# Fitting a nanobody to a fructose PTS EIIB domain

How do you cover a greasy patch without stranding the polar groups around it? This site combines hydrophobic helix side chains with a histidine, a loop with exposed backbone, and charges of both signs. Burying the first is easy, but any polar group that loses its water needs a new partner.

The target is the EIIB type-2 domain of the PTS system fructose-specific EIIB'BC component from Vibrio cholerae serotype O1. All structures and binding effects here come from computer prediction, not experiment.

Target: KKIVAITACPTGVAHTFMAAEALEAEATRQGHQIKVETRGSVGAKNQLTEQEIAAADLVIIAADIDVPLDRFNGKKLYKTSTGLTLKKTAQELSNAFA

Starting nanobody: QVQLQESGGGLVQPGGSLRLSCIASGRTESIYAVGWFRQVPGKERTFVSGILWSEGNTYYVNSVKGRFTISRDRAKNTVYLQMNSLKPEDTAVYYCAADLEGTDDEYWGQGTQVTVSS

Backbone model:
């Protein structure tokens, strides 16, 4: 499966990037392709392209702040927090596919 | 308020090891996560490794997996980064950062220099 994700929090540079690494490691372990865009006080990094979003089977939003969702219209979308992503990565990924 | 102080940097030959420490002081009971970042002059700080304070889960970028180990000692309010098999590419100023529950403020240390050179 092809996954695209956003991780975002209002302050934390640390747990935004940690959540991204957690998703990347677990999705790769399960044999999926994944790209994670991080958003925080330092701006957006590893931004998803329109082509990557169009090709994705699943969108995961692991965010503790509101993030724009317009570019994901029509895609299967799973919302969660950075905290749950960090603590229960495999469970959240399983829930996102359900 | 939380203050962070890094230590343990230095000059080391390729293949060598260093152990960095990040000591937290102040209102440390709200610490949720601590991360290590590194910065080369002229570039943005980049994530290296992180740990969840209570749960102990650890996270690493691919370039350091198998070489670096993050740990914490909650009794001492300290996070460690054990850096083994160091490479010249690991040369940077290393910063610790803490995320606290219930605040939008980010907390950073002042940094410690790690230099890997022959």
């Amino acid at each position: 499966k092809k996954i695209v994700a956003i991780t975002a929090c209002p302050t934390g540079v640390a747990h935004t990037f940690m959540a991204a690494e957690a998703l990347e490691a677990e999705a790769t372990r399960q044999g999926h392709q994944i790209k994670v865009e991080t958003r925080g006080s330092v701006g957006a990094k590893n931004q998803l392209t329109e082509q990557e979003i169009a090709a994705a089977d699943l969108v995961i939003i692991a965010a503790d702040i509101d993030v724009p969702l317009d570019r994901f219209n029509g895609k299967k979308l799973y919302k969660t927090s950075t905290g749950l992503t960090l603590k229960k990565t495999a469970q959240e990924l399983s829930n996102a596919f359900a | 308020q939380v203050q962070l102080q890094e230590s343990g940097g230095g000059l080391v030959q390729p293949g060598g090891s260093l152990r960095l420490s990040c000591i937290a002081s102040g209102r440390t009971e709200s610490i949720y996560a601590v991360g290590w970042f590194r910065q080369v002059p002229g570039k943005e700080r980049t994530f290296v490794s992180g740990i969840l304070w209570s749960e102990g889960n650890t996270y690493y970028v691919n370039s350091v997996k198998g070489r670096f180990t993050i740990s914490r000692d909650r009794a001492k309010n300290t996070v460690y980064l054990q850096m083994n098999s160091l490479k010249p590419e690991d040369t940077a100023v290393y910063y610790c950062a803490a995320d606290l529950e219930g605040t939008d403020d980010e907390y950073w240390g002042q940094g410690t220099q790690v230099t890997v050179s022959s």

Numbering is sequential along each chain, rather than by an antibody scheme. Every swap is in the binder, and each variant is built on and compared with the best design so far.

## D99Y and D104E

Both are in CDR3. D99 packs against target G12, A14 and H15 and hydrogen-bonds to that histidine's side chain and backbone, while D104 only grazes target P10 and T11. Computed binding goes down, and the model cannot place the nanobody reliably. Losing the aspartate's hydrogen bonds is the likelier cause, though the swaps aren't separated.

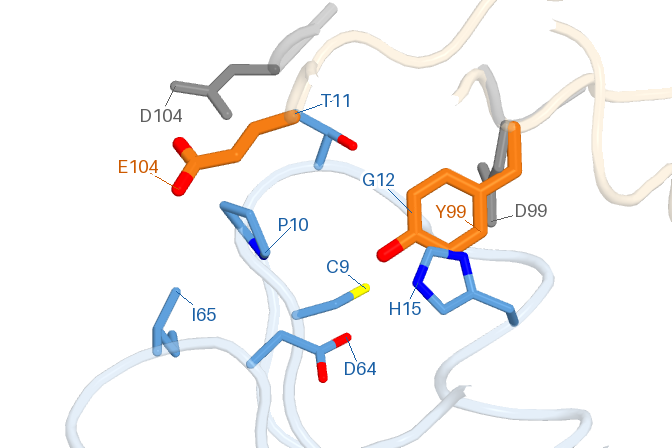
D99Y and D104E overlaid on the earlier pose near target P10, T11 and H15, with old side chains gray, new ones orange and target residues blue. Only one of the repeated predictions is pictured each time, with dashes for its possible hydrogen bonds; the text counts only contacts that most of the models share.

## Y32M, I51E and D99Y

Y32 in CDR1 rests on target H15, I51 in CDR2 brushes target M18, and D99 hydrogen-bonds to H15. This variant is a poorer predicted binder, with no dependable pose. The recurrence of D99Y adds suspicion, but a new charge at the probably inward-facing position 51 could also hurt.

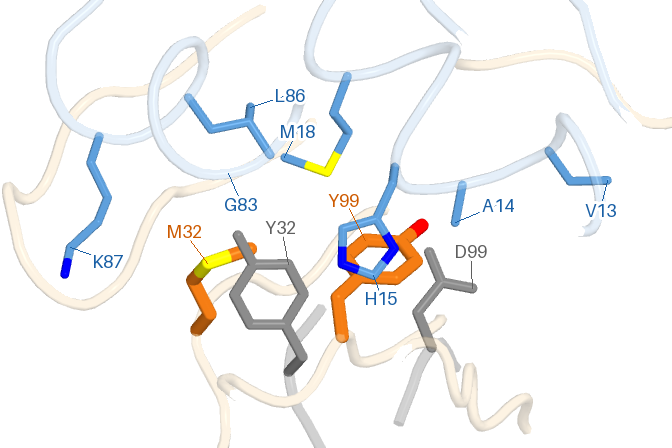
D99Y and Y32M near target A14, H15 and M18.

## G50F and L52S

In CDR2, G50 lies just within reach of target M18, and L52 packs against target M18 and L86. The pair is disfavored by the calculation, and the binding mode is uncertain. Serine probably leaves those greasy side chains uncovered, while phenylalanine may not fit where glycine was.

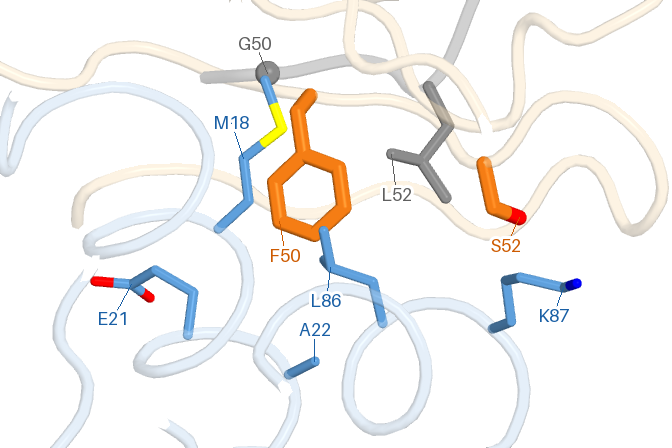
G50F and L52S beside target M18 and L86.

## Y59R and T103R

Y59 in CDR2 lies across target M18, A22 and L86 and hydrogen-bonds to the L86 backbone. T103 in CDR3 skims target T11. Predicted affinity is higher, so both swaps are carried forward.

R59 keeps the packing without the hydrogen bond, and R103 stays peripheral. Binder K65 gains a salt bridge to target E21, and binder D99 now packs on target T11 instead of H15. Binder A33 leaves target M18, and binder E44 loses its bridge to target K45. Arginine plausibly suits position 59 because its stem covers nonpolar surface while its charge sits near E21.

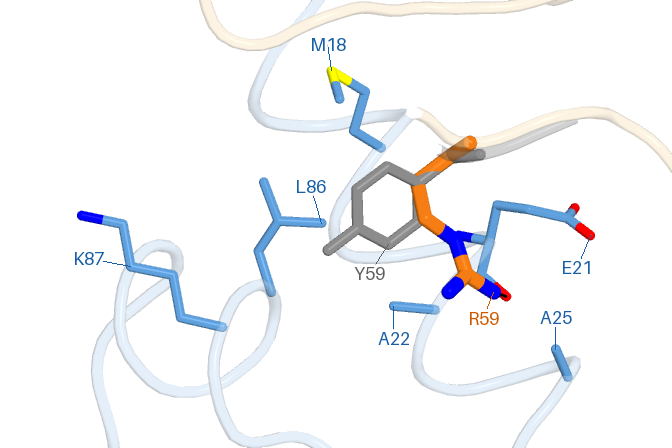
Y59R among target M18, E21, A22 and L86.

## G50R, R103E and D105N

All three make only glancing contact: G50 with target M18, R103 with target P10 and T11, and D105 with T11. Computed binding drops sharply, and no trustworthy pose emerges. Glycine's light contact may mean there is little room, which would make arginine hard to accommodate. The charge reversal at 103 could contribute too.

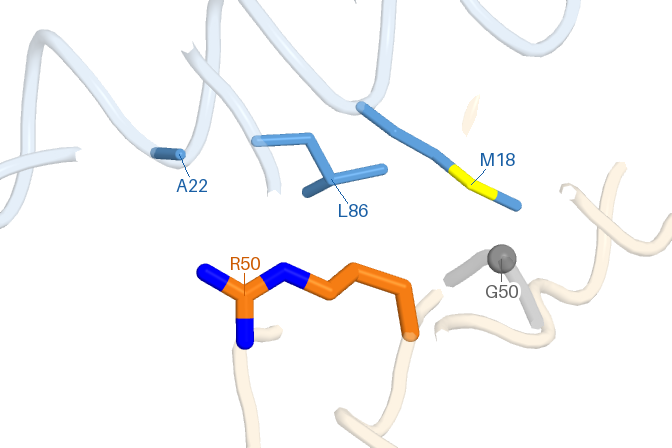
G50R near target M18, A22 and L86.

## L52K and E55A

L52 covers target M18 and L86, while E55, also in CDR2, packs and forms a salt bridge with target K87. The change is predicted to be highly damaging, leaving the pose unresolved. It removes K87's acidic partner and puts a positive charge on the adjoining hydrophobic patch, and either could explain the loss.

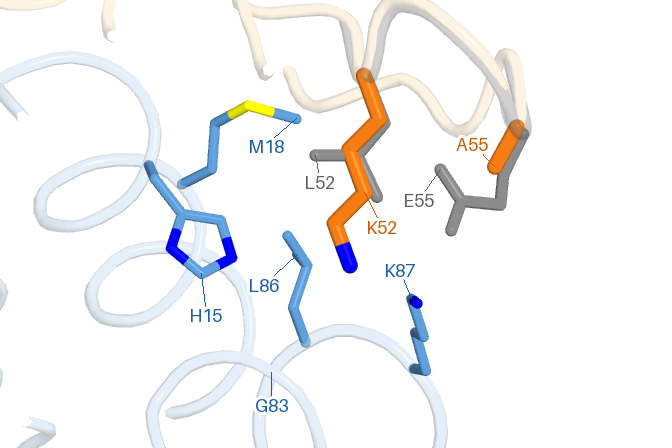
L52K and E55A overlaid on the earlier pose beside target M18, L86 and K87.

## Y32P and E106Q

Y32 now both packs against and hydrogen-bonds to target H15, and E106 in CDR3 leans on target V13. This is a better predicted binder and becomes the best design so far.

P32 keeps the H15 packing without the hydrogen bond. Q106 retains V13, packs on target T11 and hydrogen-bonds to its backbone. Binder L52 also reaches target K87, and binder A97 meets V13. A neutral amide can donate a hydrogen bond and is cheaper to bury than a carboxylate, which may explain the gain, though proline could help by stiffening CDR1.

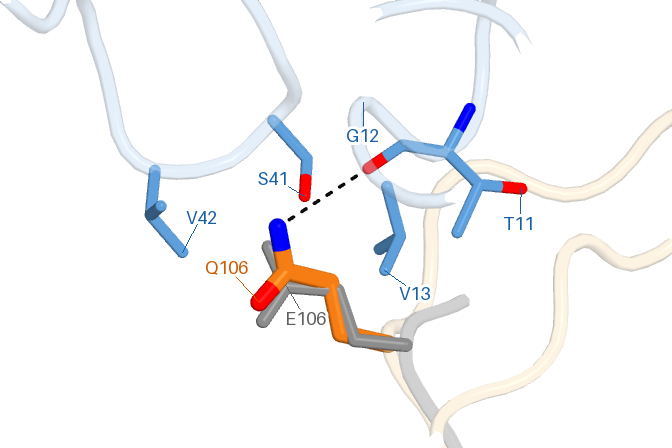
E106Q beside target T11, G12 and V13.

## L52D and R59Y

L52 sits among target H15, M18, L86 and K87. R59 packs on target M18 and A22 and by now forms a salt bridge with target E21. Predicted affinity is much lower, without a convincing pose. Tyrosine at 59 allowed a defined interface in the starting design, so I suspect the charged aspartate in leucine's greasy seat.

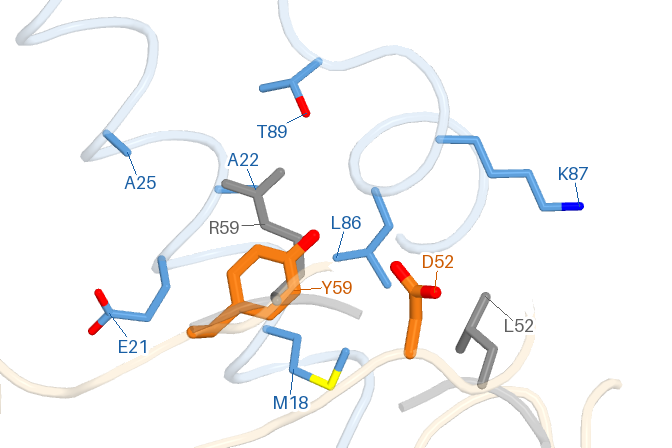
R59Y and L52D near target M18, E21, L86 and K87.

## G50R, L52N and D99R

G50 borders target M18, L52 covers the M18 and L86 patch, and D99 hydrogen-bonds to the backbone of target A14 and H15 and to the histidine ring. The calculation strongly disfavors this variant and settles on no clear pose. Backbone NH groups at the start of a helix suit a carboxylate, and arginine is a poor substitute, but all three swaps are plausible culprits.

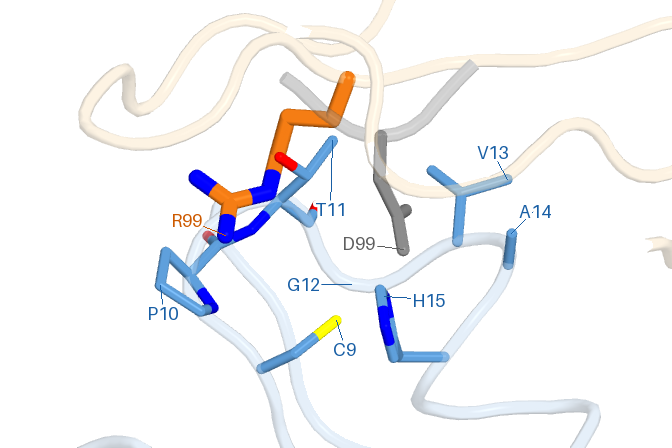
D99R overlaid on the earlier pose near target T11, A14 and H15.

## G35F and G50L

G35 in CDR1 just reaches target A14, as G50 does target M18. Computed binding falls steeply, and the complex can't be modelled with confidence. These glycines probably leave room for the target helix, so even hydrophobic bulk may push it away.

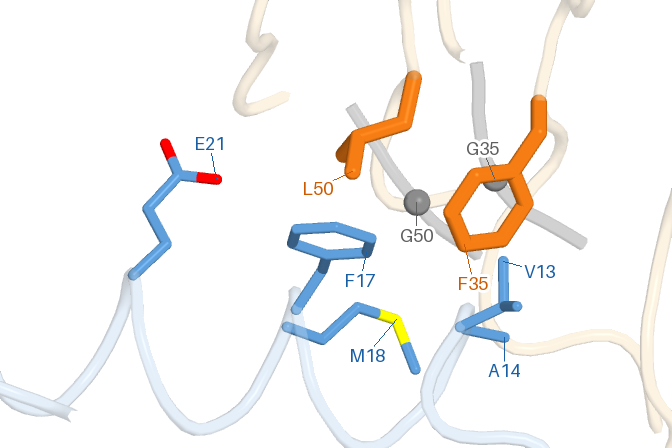
G35F and G50L facing target A14, F17 and M18.

## T58W, R103F and D105Q

T58 in CDR2 grazes target M18, R103 makes a backbone hydrogen bond with target T11, and D105 brushes T11. The result is a poorer predicted binder. None of the new side chains makes more than slight contact, and the hydrogen bond disappears. Binder A33 gains target H15 while binder A97 loses target V13. The aromatic rings apparently find little to bury.

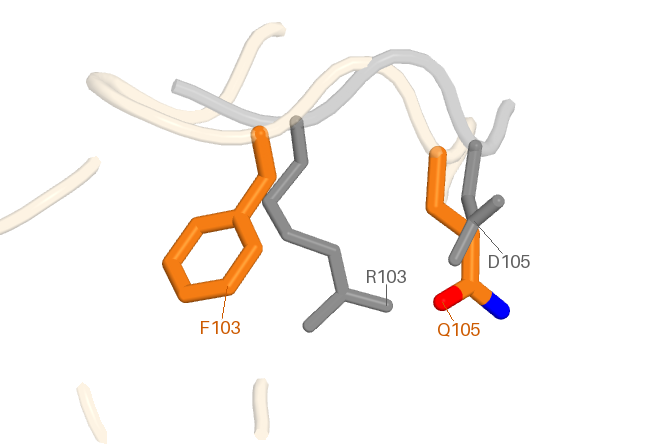
R103F and D105Q, with no target residue close enough to draw.

## N57S, R59H and Q106K

N57 in CDR2 packs on target K87, R59 pairs with target E21, and Q106 hydrogen-bonds to the backbone of target T11. Together the swaps are predicted to be very damaging, and the pose becomes uncertain. Shorter, mostly neutral histidine is unlikely to keep the salt bridge, and lysine brings charge beside target V13, but the blame can't be divided.

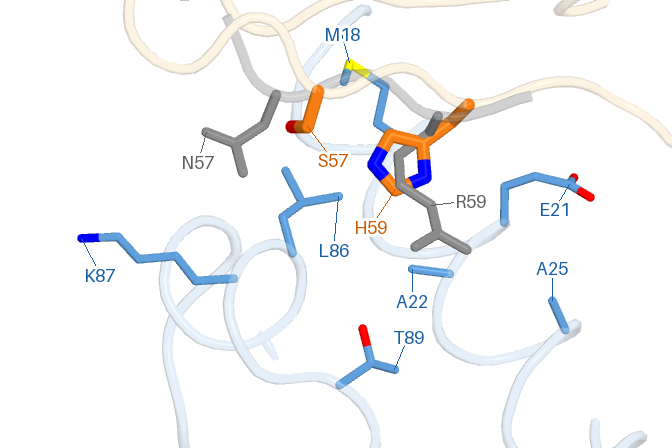
R59H and N57S near target M18, E21 and K87.

## T58Q, L100I and D104K

T58 and CDR3's L100 make marginal contact with target M18 and T11, respectively. D104 packs on target P10 and S41, with a backbone hydrogen bond to S41. Computed binding goes up, and all three swaps are kept.

Q58 has no consistent target contact, I100 stays marginal, and K104 keeps only the S41 packing. Binder A33 picks up target H15. These contacts don't really explain the gain; loop shape or overall charge may be involved.

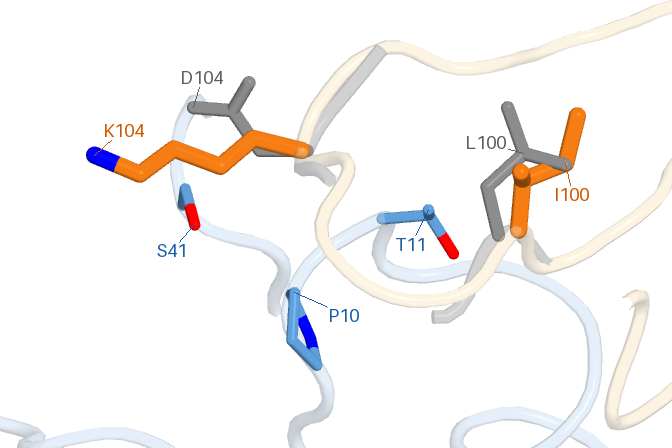
D104K and L100I near target P10, T11 and S41.

## G35D, I51Y and A97R

G35 skims target A14, I51 skims target M18, and A97 at the base of CDR3 packs on target V13. Predicted affinity is far lower, with no credible pose. Crowding is a reasonable guess, since two tiny residues facing nonpolar surface become larger and charged.

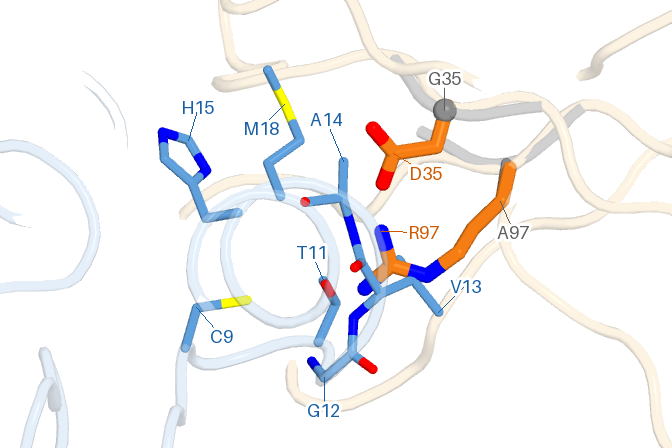
A97R and G35D overlaid on the earlier pose near target V13, A14 and H15.

## A33G and V34T

In CDR1, A33 packs on target H15 and V34 lightly touches target A14. The calculation disfavors the pair. G33 only brushes A14 and H15, and T34 remains marginal. The missing methyl probably costs packing, while threonine may suit the nanobody's core less well than valine.

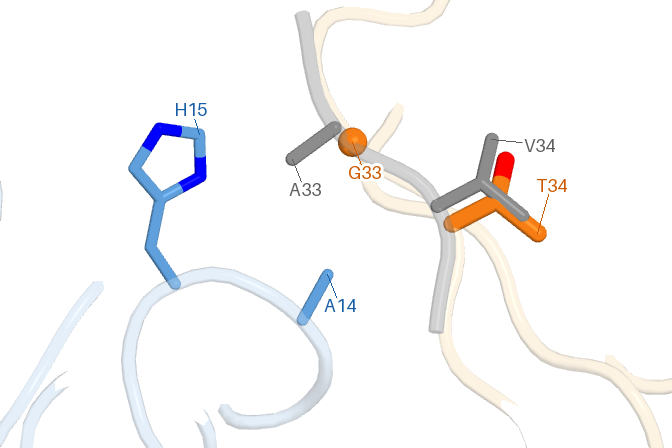
A33G and V34T beside target A14 and H15.

## N57Q and R59Y

N57 rests on target K87, and R59 bridges to target E21 while covering target M18 and A22. This is a much poorer predicted binder.

Q57 and Y59 both hydrogen-bond to the backbone of target L86, Y59 packs on M18, A22 and L86, and binder Q106 gains a hydrogen bond to target S41. But R59's salt bridge is gone, and binder L52, A97 and K104 lose packing on target H15, V13 and S41, respectively. The new hydrogen bonds apparently don't compensate.

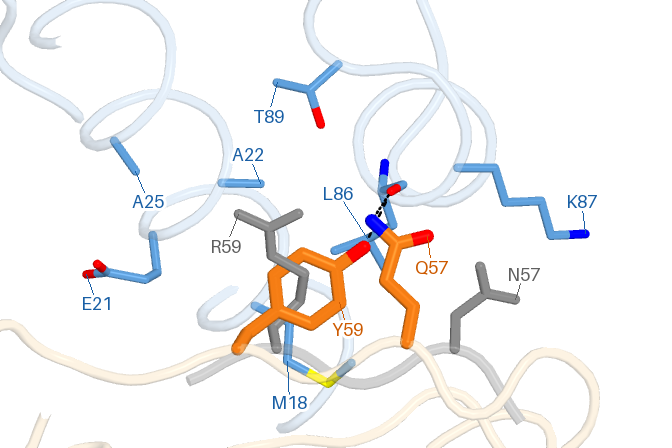
R59Y and N57Q near target E21, L86 and K87.

## E55Y and D99Y

E55 forms a salt bridge with target K87. D99 hydrogen-bonds to target T11 and H15 and to the backbone of target A14 and H15. Computed binding goes down heavily, and no pose is well supported. Tyrosine probably can't replace these carboxylate interactions, though the damage could come from either position.

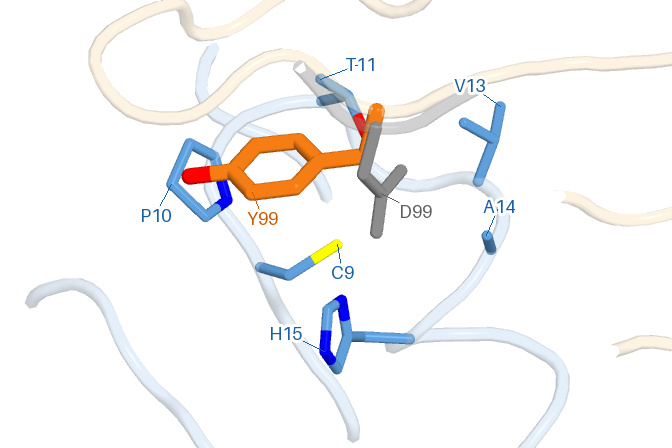
D99Y overlaid on the earlier pose near target T11, A14 and H15.

## G35S and R59N

G35 sits at the edge of contact with target A14, and R59 pairs with target E21. Predicted affinity is lower. S35 packs on A14 and hydrogen-bonds to the backbone of target V13. N59 packs on target M18 and E21 and hydrogen-bonds to the M18 backbone, while binder A33 loses target H15. Serine evidently fits, but neutral hydrogen bonds may be worth less here than the lost salt bridge.

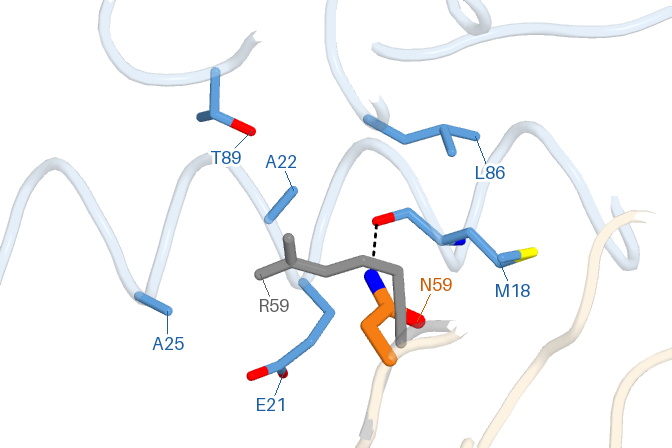
R59N beside target M18, E21 and A22.

## R59Y and K104G

R59 holds target M18, A22 and E21, and K104 packs on target S41. The variant is strongly disfavored by the calculation.

Y59 again trades the salt bridge for packing and a backbone hydrogen bond at target L86, and G104 merely grazes target P10 and T11. Binder A33 and Q106 gain contacts, but binder F47, L52 and A97 lose target E21, H15 and V13, respectively. Every variant restoring Y59 fares badly, which points to arginine's value, although none tests it alone.

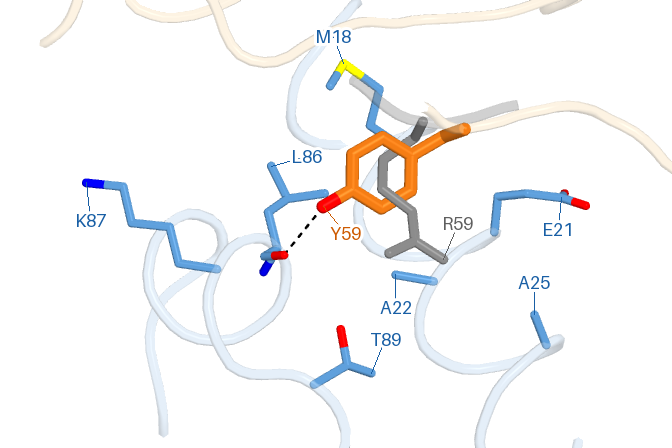
R59Y among target M18, E21, A22 and L86.

## What the target wants

The best design overall carries Y32P, T58Q, Y59R, L100I, T103R, D104K and E106Q. It is a far better predicted binder than the start, with a confidently modelled interface.

Its sequence: QVQLQESGGGLVQPGGSLRLSCIASGRTESIPAVGWFRQVPGKERTFVSGILWSEGNQRYVNSVKGRFTISRDRAKNTVYLQMNSLKPEDTAVYYCAADIEGRKDQYWGQGTQVTVSS

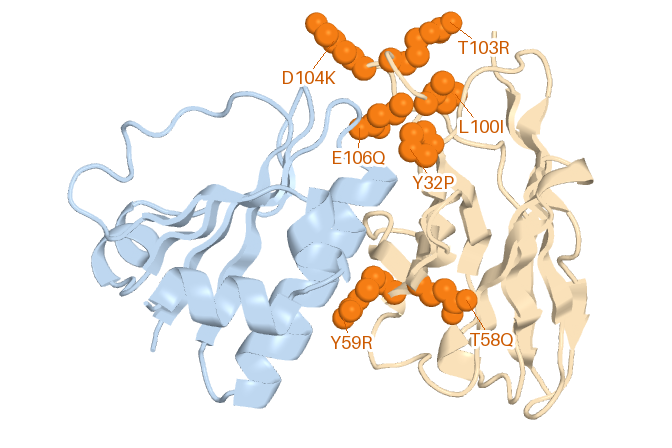
The whole final complex, with the target pale blue, the binder pale orange and side chains that differ from the start as orange spheres.

Because swaps came in groups, each position's role is inferred. The predictions favor a hydrophobic center: binder F37, F47, A97 and W108 together cover target V13, F17 and M18, with L52 on target M18 and L86 and A33 on target H15.

Around that center, they favor matched polar partners. Keep binder D99 for target T11, H15 and the backbone at the helix start, and a neutral Q106 for the T11 backbone. Offer target K87 an acid, binder E55, and target E21 long basic side chains, binder R59 and K65.

The predictions argue against bulk at binder positions 35, 50 and 97, polar or charged residues at 52, and giving up D99 or R59. Extra hydrogen bonds or aromatic rings at the rim are no guarantee of better computed binding.